Substitutions in a Nanobody Modelled Against the Active Site of Methionine Aminopeptidase A

The most distinctive residue of this site is the target's Asp98, a buried acid that lies beside a second one, Asp109. The target is bacterial methionine aminopeptidase A, which uses such acids to hold the metal ions with which it trims the first methionine from new proteins. The binder is a nanobody, and both chains are numbered sequentially as shown. All structures and outcomes here are computed, not measured, and whether any design truly binds is unknown.

Target sequence: MGDTITLLSRREIEKMRQAGQLAAALLDHLAPMVQPGITTLELNDEAEKWTKAHGAISAPLGYNGFPKSICTSINEVICHGIPHRKRVLQAGDIINVDVTPIVDGYHGDCSRTFFVGTPSPVAEKLVKVTEECLRLGIEAVKPGGKIGDIGAAIQSHAEAQGFSVVRDFVGHGISKIFHTAPQIPHYGKAGKGKRLRPGMVFTIEPMINEGTWEAVLLDDGWTAITKDGKLSAQFEHTIAVTEDGVEILTLGE

Starting nanobody: QVQLVESGGGLVQAGGSLRLSCAASGFIFSNYAMRWYRQAPGKEREWVAAIESDDGDTYYADSVKGRFTISRDNAKNTVYLQMNSLKPEDTAVYYCNVDVIVFKGMLRDYWGQGTQVTVSA

Folding the sequences together gives this model.
Amino acid sequence: MGDTITLLSRREIEKMRQAGQLAAALLDHLAPMVQPGITTLELNDEAEKWTKAHGAISAPLGYNGFPKSICTSINEVICHGIPHRKRVLQAGDIINVDVTPIVDGYHGDCSRTFFVGTPSPVAEKLVKVTEECLRLGIEAVKPGGKIGDIGAAIQSHAEAQGFSVVRDFVGHGISKIFHTAPQIPHYGKAGKGKRLRPGMVFTIEPMINEGTWEAVLLDDGWTAITKDGKLSAQFEHTIAVTEDGVEILTLGE
Amino acid sequence: QVQLVESGGGLVQAGGSLRLSCAASGFIFSNYAMRWYRQAPGKEREWVAAIESDDGDTYYADSVKGRFTISRDNAKNTVYLQMNSLKPEDTAVYYCNVDVIVFKGMLRDYWGQGTQVTVSA
């Protein structure tokens, strides 16, 4: 049985890097808009306008029926929050903004969690720990290592800080296809899972909960919220496994 | 539309063999692990076997290890379960299963309608 995980060439990784840089630039562009009083629809509409102006396409729009160009997930919303004109940011909120521009057929998938005004102490800690979880997950990526190394690093840090790791959503392979092999759980045991090889490209996108890891899917079929109503935070990068380590394709500069 | 359609079930004597097939459509078959489950009357559905997408590694429940073989043909979008040395305890409806990423990490679980396997003494 042959290997079915796509290994991208150097040239294909360069295309992925271009898409990833645009995703990072889009998040940089949106960041100053994240203030009390703005709606999530206004963030969406600006993201769509900016994406088109840069010659790109928003991957989420119309994908399996998703109705908007980005995901905007506030407080207890774990992921896939739908931008809406009545969803107004309030001081103290946290919001994940998740973007995926397609550039020349290649996807750059990236997200960040922002503070709206001054966060509570627990919100501040959760967001910082979640960003650290992403960093530690990325640092666990080595050629010849295992997929489980990623989830183990993330889970160990989150749980040591008193938080939990969402189990119902995974990172995924990405390139010209939005969602493909491999699946990247954000929990697990070191040394388990498929071997990491140069040319693999996938997302790492831990969702870390203040309370229980459990999720509830809302009736809209998209929005996932924490079962206990407590906070959730997420950060995401698209990465490539390289000959001697890892490259973050969605790194902004 | 993700669809899984099982076939190949039937009546067989103990000690006999059957080969089940599951034809898949509506997703990129070669990218996903495929699984077989079974459900005997009055019992919970139980896992039987799995085959990975990338390296083709196979996994089996202890109750079938050494007797059943899972395989896949990516060109035909089909997963198979070769069942040898069948026992009456293998009598069940057999189901094909896949978890597909439908949007930004969200997994959705899909099942076929099942195929009946009956093993007589």

In the starting model, the nanobody's CDR3 enters the pocket. Lys104 forms salt bridges with the target's Asp98 and Asp109, and Phe103 sits beside it among Pro60, Tyr63, Phe66, Cys71, His80 and Trp222. CDR1 and CDR2 lie at the rim, near the target's N-terminal residues Asp3 to Ile5 and near Lys194. Each candidate below is compared with the incumbent, the best design up to that point.

(1) The first candidate carries F103L, in CDR3, and scores below the starting design, which remains the incumbent. Phe103 fills a largely aromatic pocket on the target, lined by Tyr63, Phe66, His80 and Trp222. The model does not settle on a placement for Leu103, so its contacts cannot be read. Leucine is greasy but has no ring, and the loss of aromatic stacking is a likely reason.

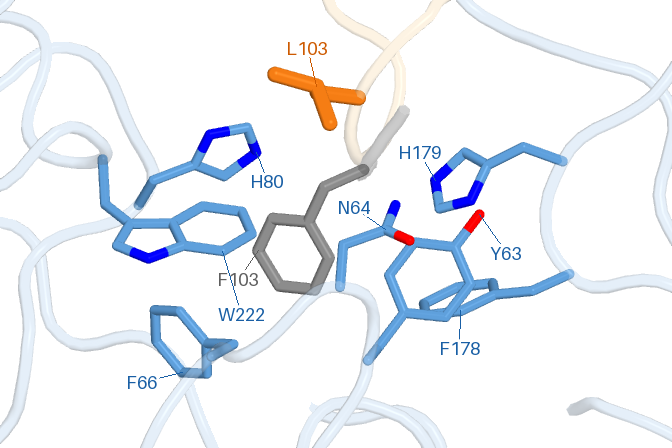
Close-up of F103L, with the old side chain in gray, the new one in orange and target residues in blue, including Tyr63, Phe66, His80 and Trp222. Only one of the repeated predictions is pictured each time, with dashes for its possible hydrogen bonds; the text follows the consensus of the predictions, so the two can differ.

(2) D54L, in CDR2, is predicted to be deleterious, and the incumbent stands. Asp54 forms a salt bridge with the target's Lys194 and touches Ile5, although it also lies near the like charge of Asp3. The position of Leu54 is left uncertain by the model. Leucine cannot pair with a lysine, which probably costs more than escaping Asp3 returns.

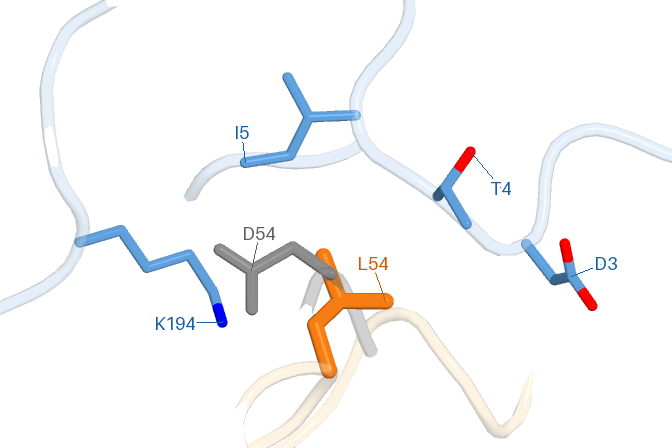
Close-up of D54L, with the target's Asp3, Thr4, Ile5 and Lys194.

(3) Returning to the CDR3 pocket, F103G lowers the predicted affinity, and the incumbent is kept. Glycine has no side chain to replace the ring that touches Pro60, Tyr63, Phe66, Cys71, His80 and Trp222 on the target. The modelled loop is not placed with confidence, and the likeliest reason is simply an unfilled pocket.

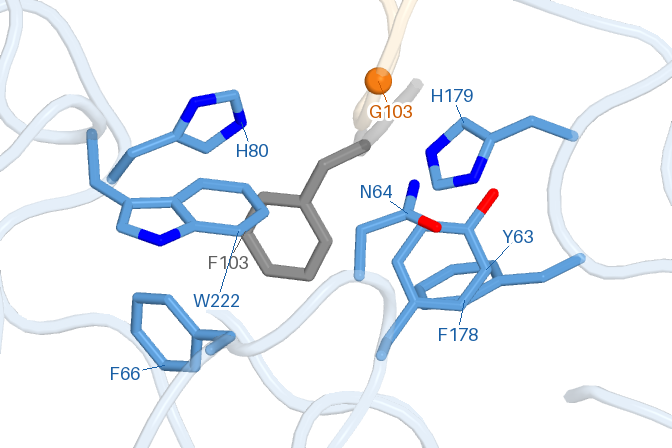
Close-up of F103G, with target residues including Tyr63, Phe66, His80 and Trp222.

(4) D54Y is predicted to be neutral, so the incumbent does not change. Tyr54 gives up the salt bridge with the target's Lys194 but lies against Thr4, Ile5 and Lys194, and the like charge near Asp3 is gone. The broad contact of the ring may roughly repay the lost charge pairing.

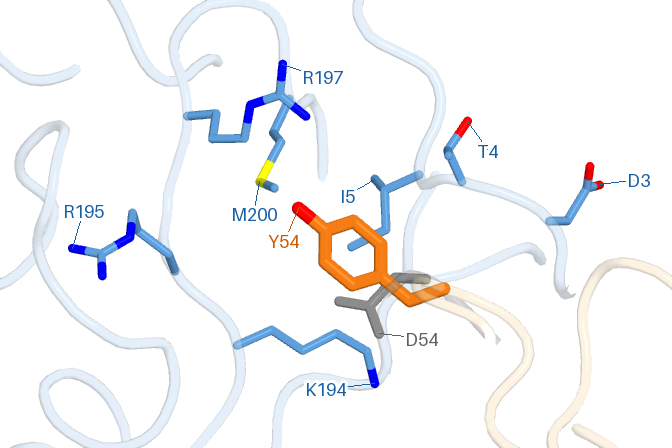
Close-up of D54Y, with target residues including Asp3, Thr4, Ile5 and Lys194.

(5) The candidate with F103V is predicted to destabilize the complex, and the incumbent remains in place. The phenylalanine's contacts with Tyr63, Phe66, His80, Trp222 and their neighbours on the target are not replaced by any that the model shows with confidence. Valine is both smaller than phenylalanine and without a ring, so it probably fills the pocket poorly.

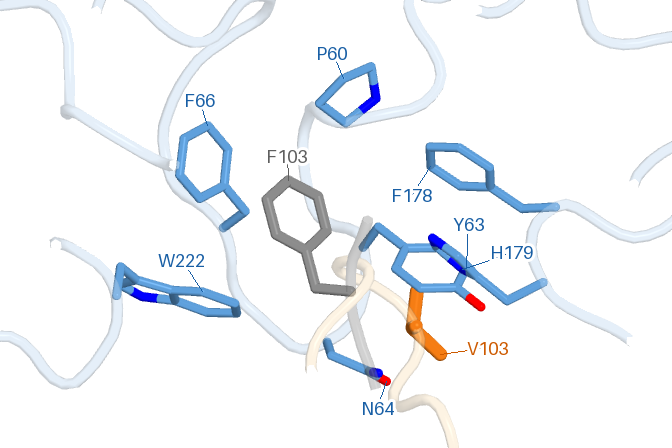
Close-up of F103V, the variant laid onto the earlier design's pose, with target residues including Pro60, Tyr63, Phe66 and Trp222.

(6) I51H, in CDR2, leaves the predicted affinity about where it was, and the incumbent is retained. Neither Ile51 nor His51 keeps a steady contact with the target. The one recorded shift is at the binder's Asp54, which no longer sits close to the target's Asp3. A position that does not touch the target has little direct means of changing the interface, which fits the result.

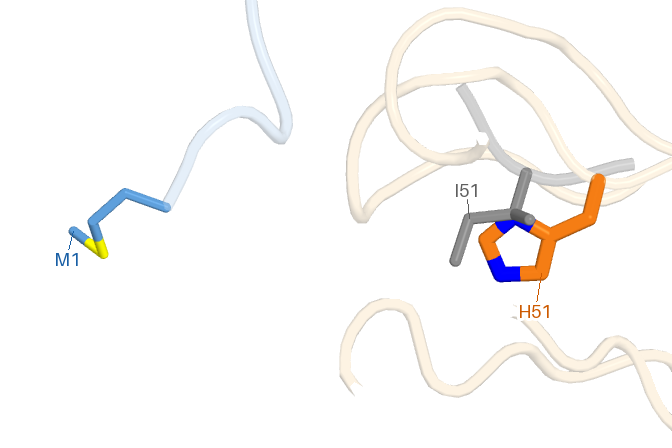
Close-up of I51H, with the target's Met1.

(7) I28T, in CDR1, scores level with the incumbent, which is not replaced. Ile28 only grazes the target's Ile177, and Thr28 has no lasting contact at all. Here too the binder's Asp54 moves out of the range of Asp3. Since the original contact is so slight, losing it probably matters little.

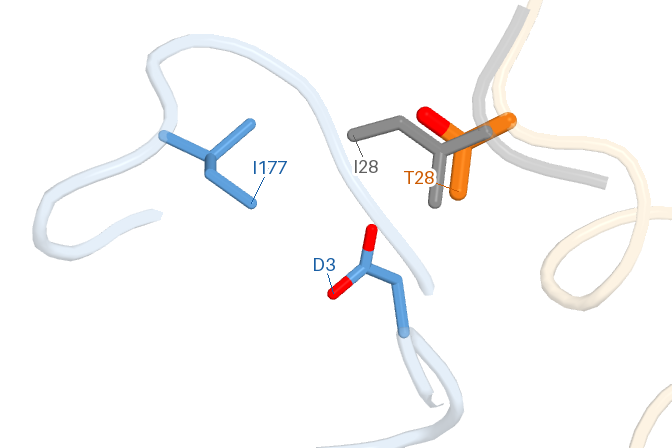
Close-up of I28T, with the target's Asp3 and Ile177.

(8) L107Y, near the end of CDR3, scores below the incumbent and is not carried forward. Leu107 rests against the target's Val170, one greasy side chain on another. The model gives no trustworthy placement for Tyr107. Tyrosine is larger and carries a polar hydroxyl, so it may not fit where leucine does.

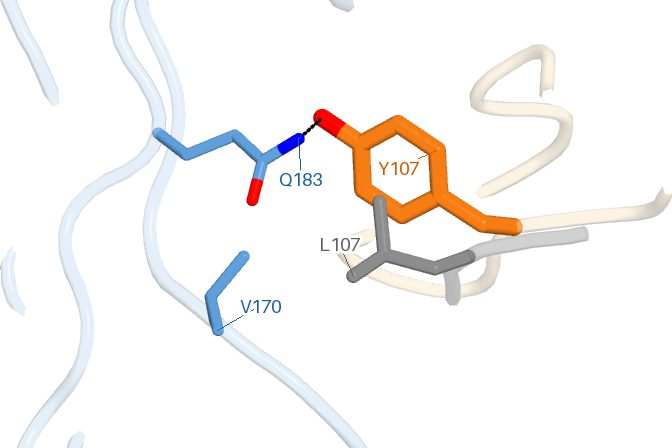
Close-up of L107Y, with the target's Val170 and Gln183.

(9) With I101Y, also in CDR3, the predicted affinity is lower, and the incumbent holds. Ile101 nestles against Val170, His179 and Gln183 of the target. Where Tyr101 would go is unclear in the model. The added bulk of tyrosine is a plausible cause, though without a reliable pose it remains a guess.

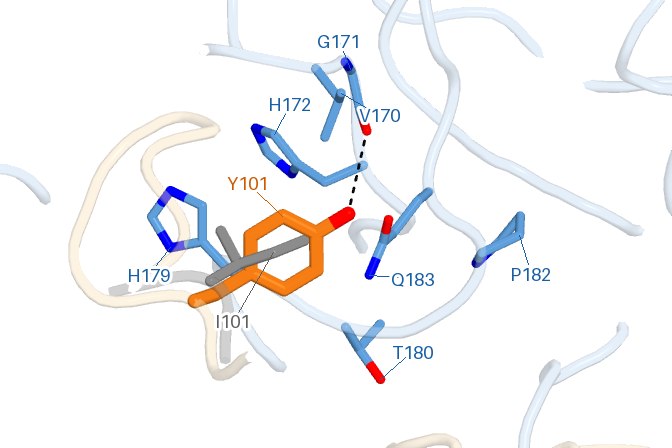
Close-up of I101Y, with target residues including Val170, His179 and Gln183.

(10) S30R, in CDR1, is predicted to make no real difference, and the incumbent stays. The backbone of Ser30 hydrogen-bonds to the target's Thr4, whereas the side chain of Arg30 hydrogen-bonds to the backbone of Asp3. Meanwhile the binder's Asp54 gains contact with Asp3 and Thr4 but no longer packs against Lys194. These gains and losses appear to offset one another.

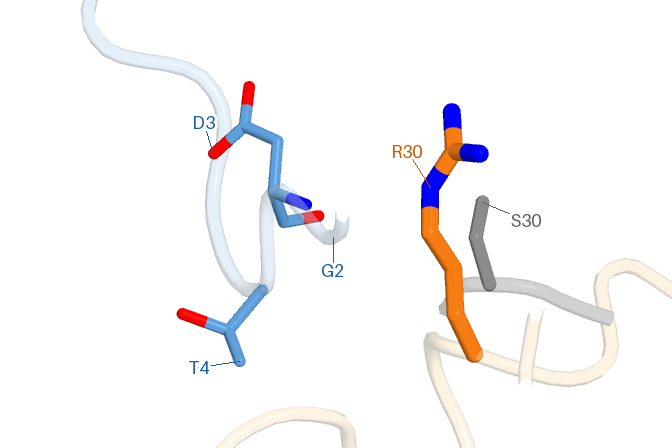
Close-up of S30R, with the target's Gly2, Asp3 and Thr4.

(11) The next candidate joins two substitutions, N31D + D54H, in CDR1 and CDR2. It scores far above the incumbent and takes its place. Asn31 makes a single hydrogen bond to the target's Thr180; Asp31 keeps it, adds one to the backbone of Ala181 and packs on both residues. His54 loses the salt bridge with Lys194 but touches Asp3, Thr4, Ile5 and Ala181, and its side chain hydrogen-bonds to the backbone of Asp3. Elsewhere, the binder's Ser53 backbone gains a bond to Lys194, and Asn74 gains one to Asp3. Replacing the acid that faced Asp3 may help, but the two substitutions are not tested apart, so the credit cannot be divided.

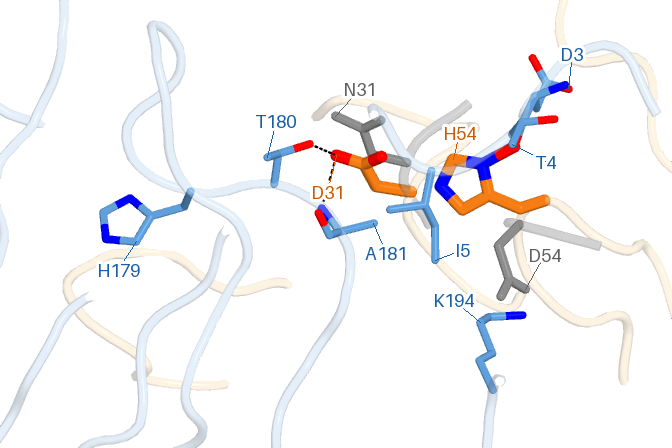
Close-up of N31D + D54H, with target residues including Asp3, Thr4, Ile5, Thr180, Ala181 and Lys194.

(12) D57S, in CDR2, is predicted to be strongly deleterious, and the N31D + D54H design remains the incumbent. Neither Asp57 nor Ser57 holds a steady contact with the target. The change shows nearby: His54 loses Thr4 and Ile5 and leans on Lys194, while the Ser53 backbone loses its bond to Lys194. An indirect effect on CDR2 is possible, but the contacts alone do not explain so large a drop.

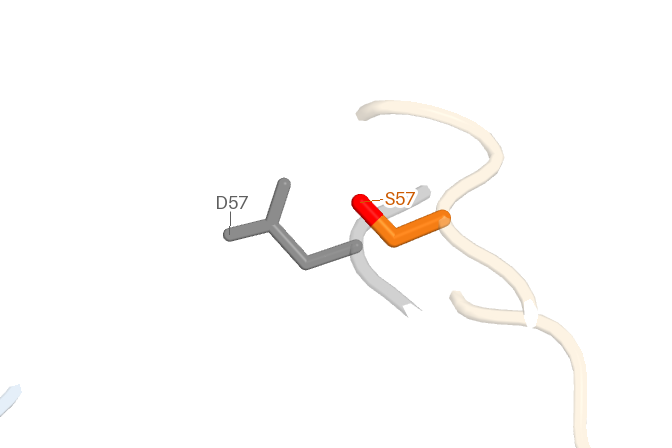
Close-up of D57S, where no target residue is close enough to be drawn.

(13) D99V, in CDR3, is predicted to be beneficial and becomes part of the incumbent. Both Asp99 and Val99 make only marginal contact with the target's Gln183. The one recorded gain is distant, where the binder's Ser30 now packs against Gly2. These contacts offer no clear reason for the improvement.

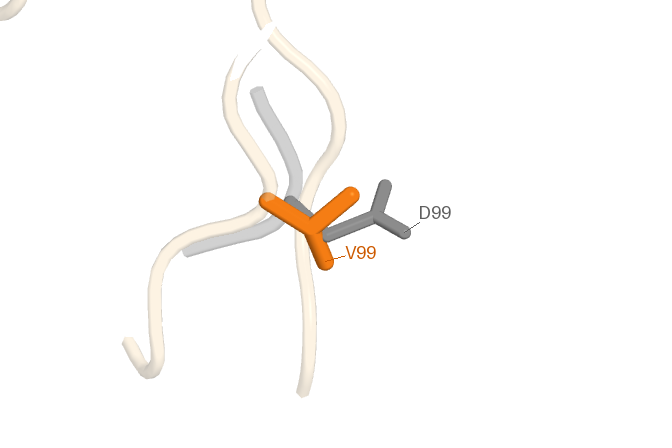
Close-up of D99V, where no target residue is close enough to be drawn.

(14) F103I falls far below the incumbent in predicted affinity and is set aside. Phe103 still occupies the same pocket, between Pro60, Tyr63, Phe66, Cys71, His80 and Trp222 of the target, and the model cannot place Ile103 there with confidence. Isoleucine is greasy but not aromatic, and the missing ring is again the likely fault.

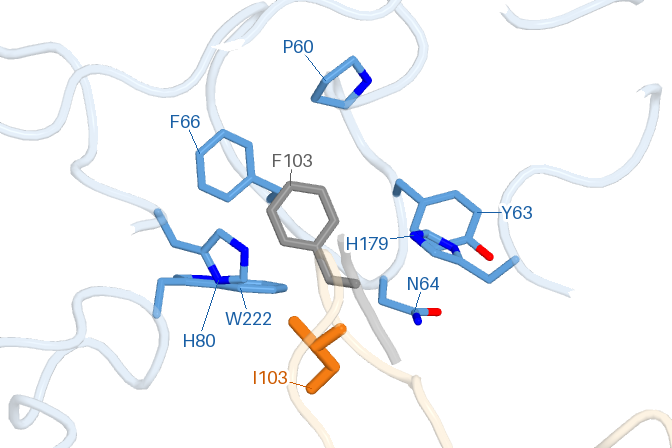
Close-up of F103I, the variant laid onto the earlier design's pose, with target residues including Tyr63, Phe66, His80 and Trp222.

(15) S53D, in CDR2, is predicted to stabilize the complex and replaces the incumbent. The Ser53 backbone hydrogen-bonds to the target's Lys194; Asp53 instead forms a salt bridge with that lysine, and the neighbouring Glu52 of the binder now forms one too. Placing a second acid beside a lysine is a plausible source of the gain.

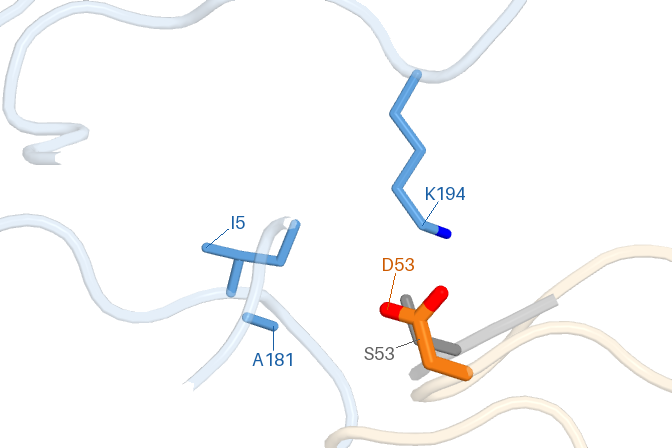
Close-up of S53D, with the target's Ile5, Ala181 and Lys194.

The best design overall therefore carries N31D + S53D + D54H + D99V, and its predicted affinity is far higher than that of the starting nanobody.

Final nanobody: QVQLVESGGGLVQAGGSLRLSCAASGFIFSDYAMRWYRQAPGKEREWVAAIEDHDGDTYYADSVKGRFTISRDNAKNTVYLQMNSLKPEDTAVYYCNVVVIVFKGMLRDYWGQGTQVTVSA

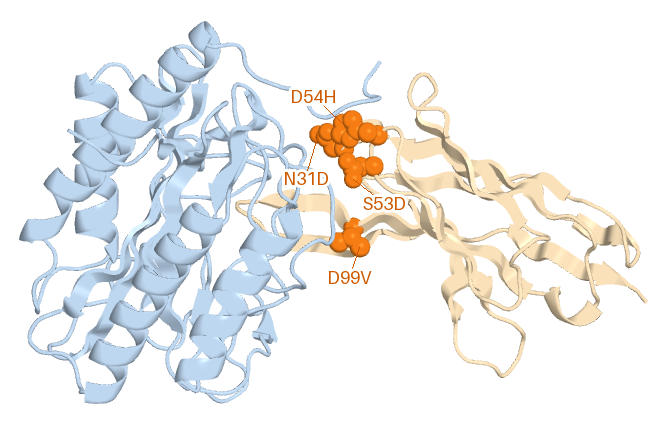
The whole final complex, with the target in pale blue, the binder in pale orange and the side chains that differ from the start as orange spheres.

What this target wants from a binder, as far as the predictions go, is first a firm hold on the pocket. They favor phenylalanine at position 103, where leucine, glycine, valine and isoleucine all score lower. Lys104, never varied here, pairs with the target's Asp98 and Asp109, and a positive charge there looks worth keeping. Around them, Ile101 and Leu107 suit the surface near Val170, and tyrosine is best avoided at either position.

At the rim, the predictions favor acids facing Lys194, as with Asp53 beside Glu52. Position 54 is subtler: leucine is unfavorable, tyrosine matches aspartate, and histidine appears only in the strong pairing with Asp31, so neither member's share is known. Asp57 should be kept although it touches nothing, and valine is preferred to aspartate at position 99, both for reasons the contacts leave open. Positions 28, 30 and 51 tolerated the single substitution tried at each, and so offer little leverage on this evidence.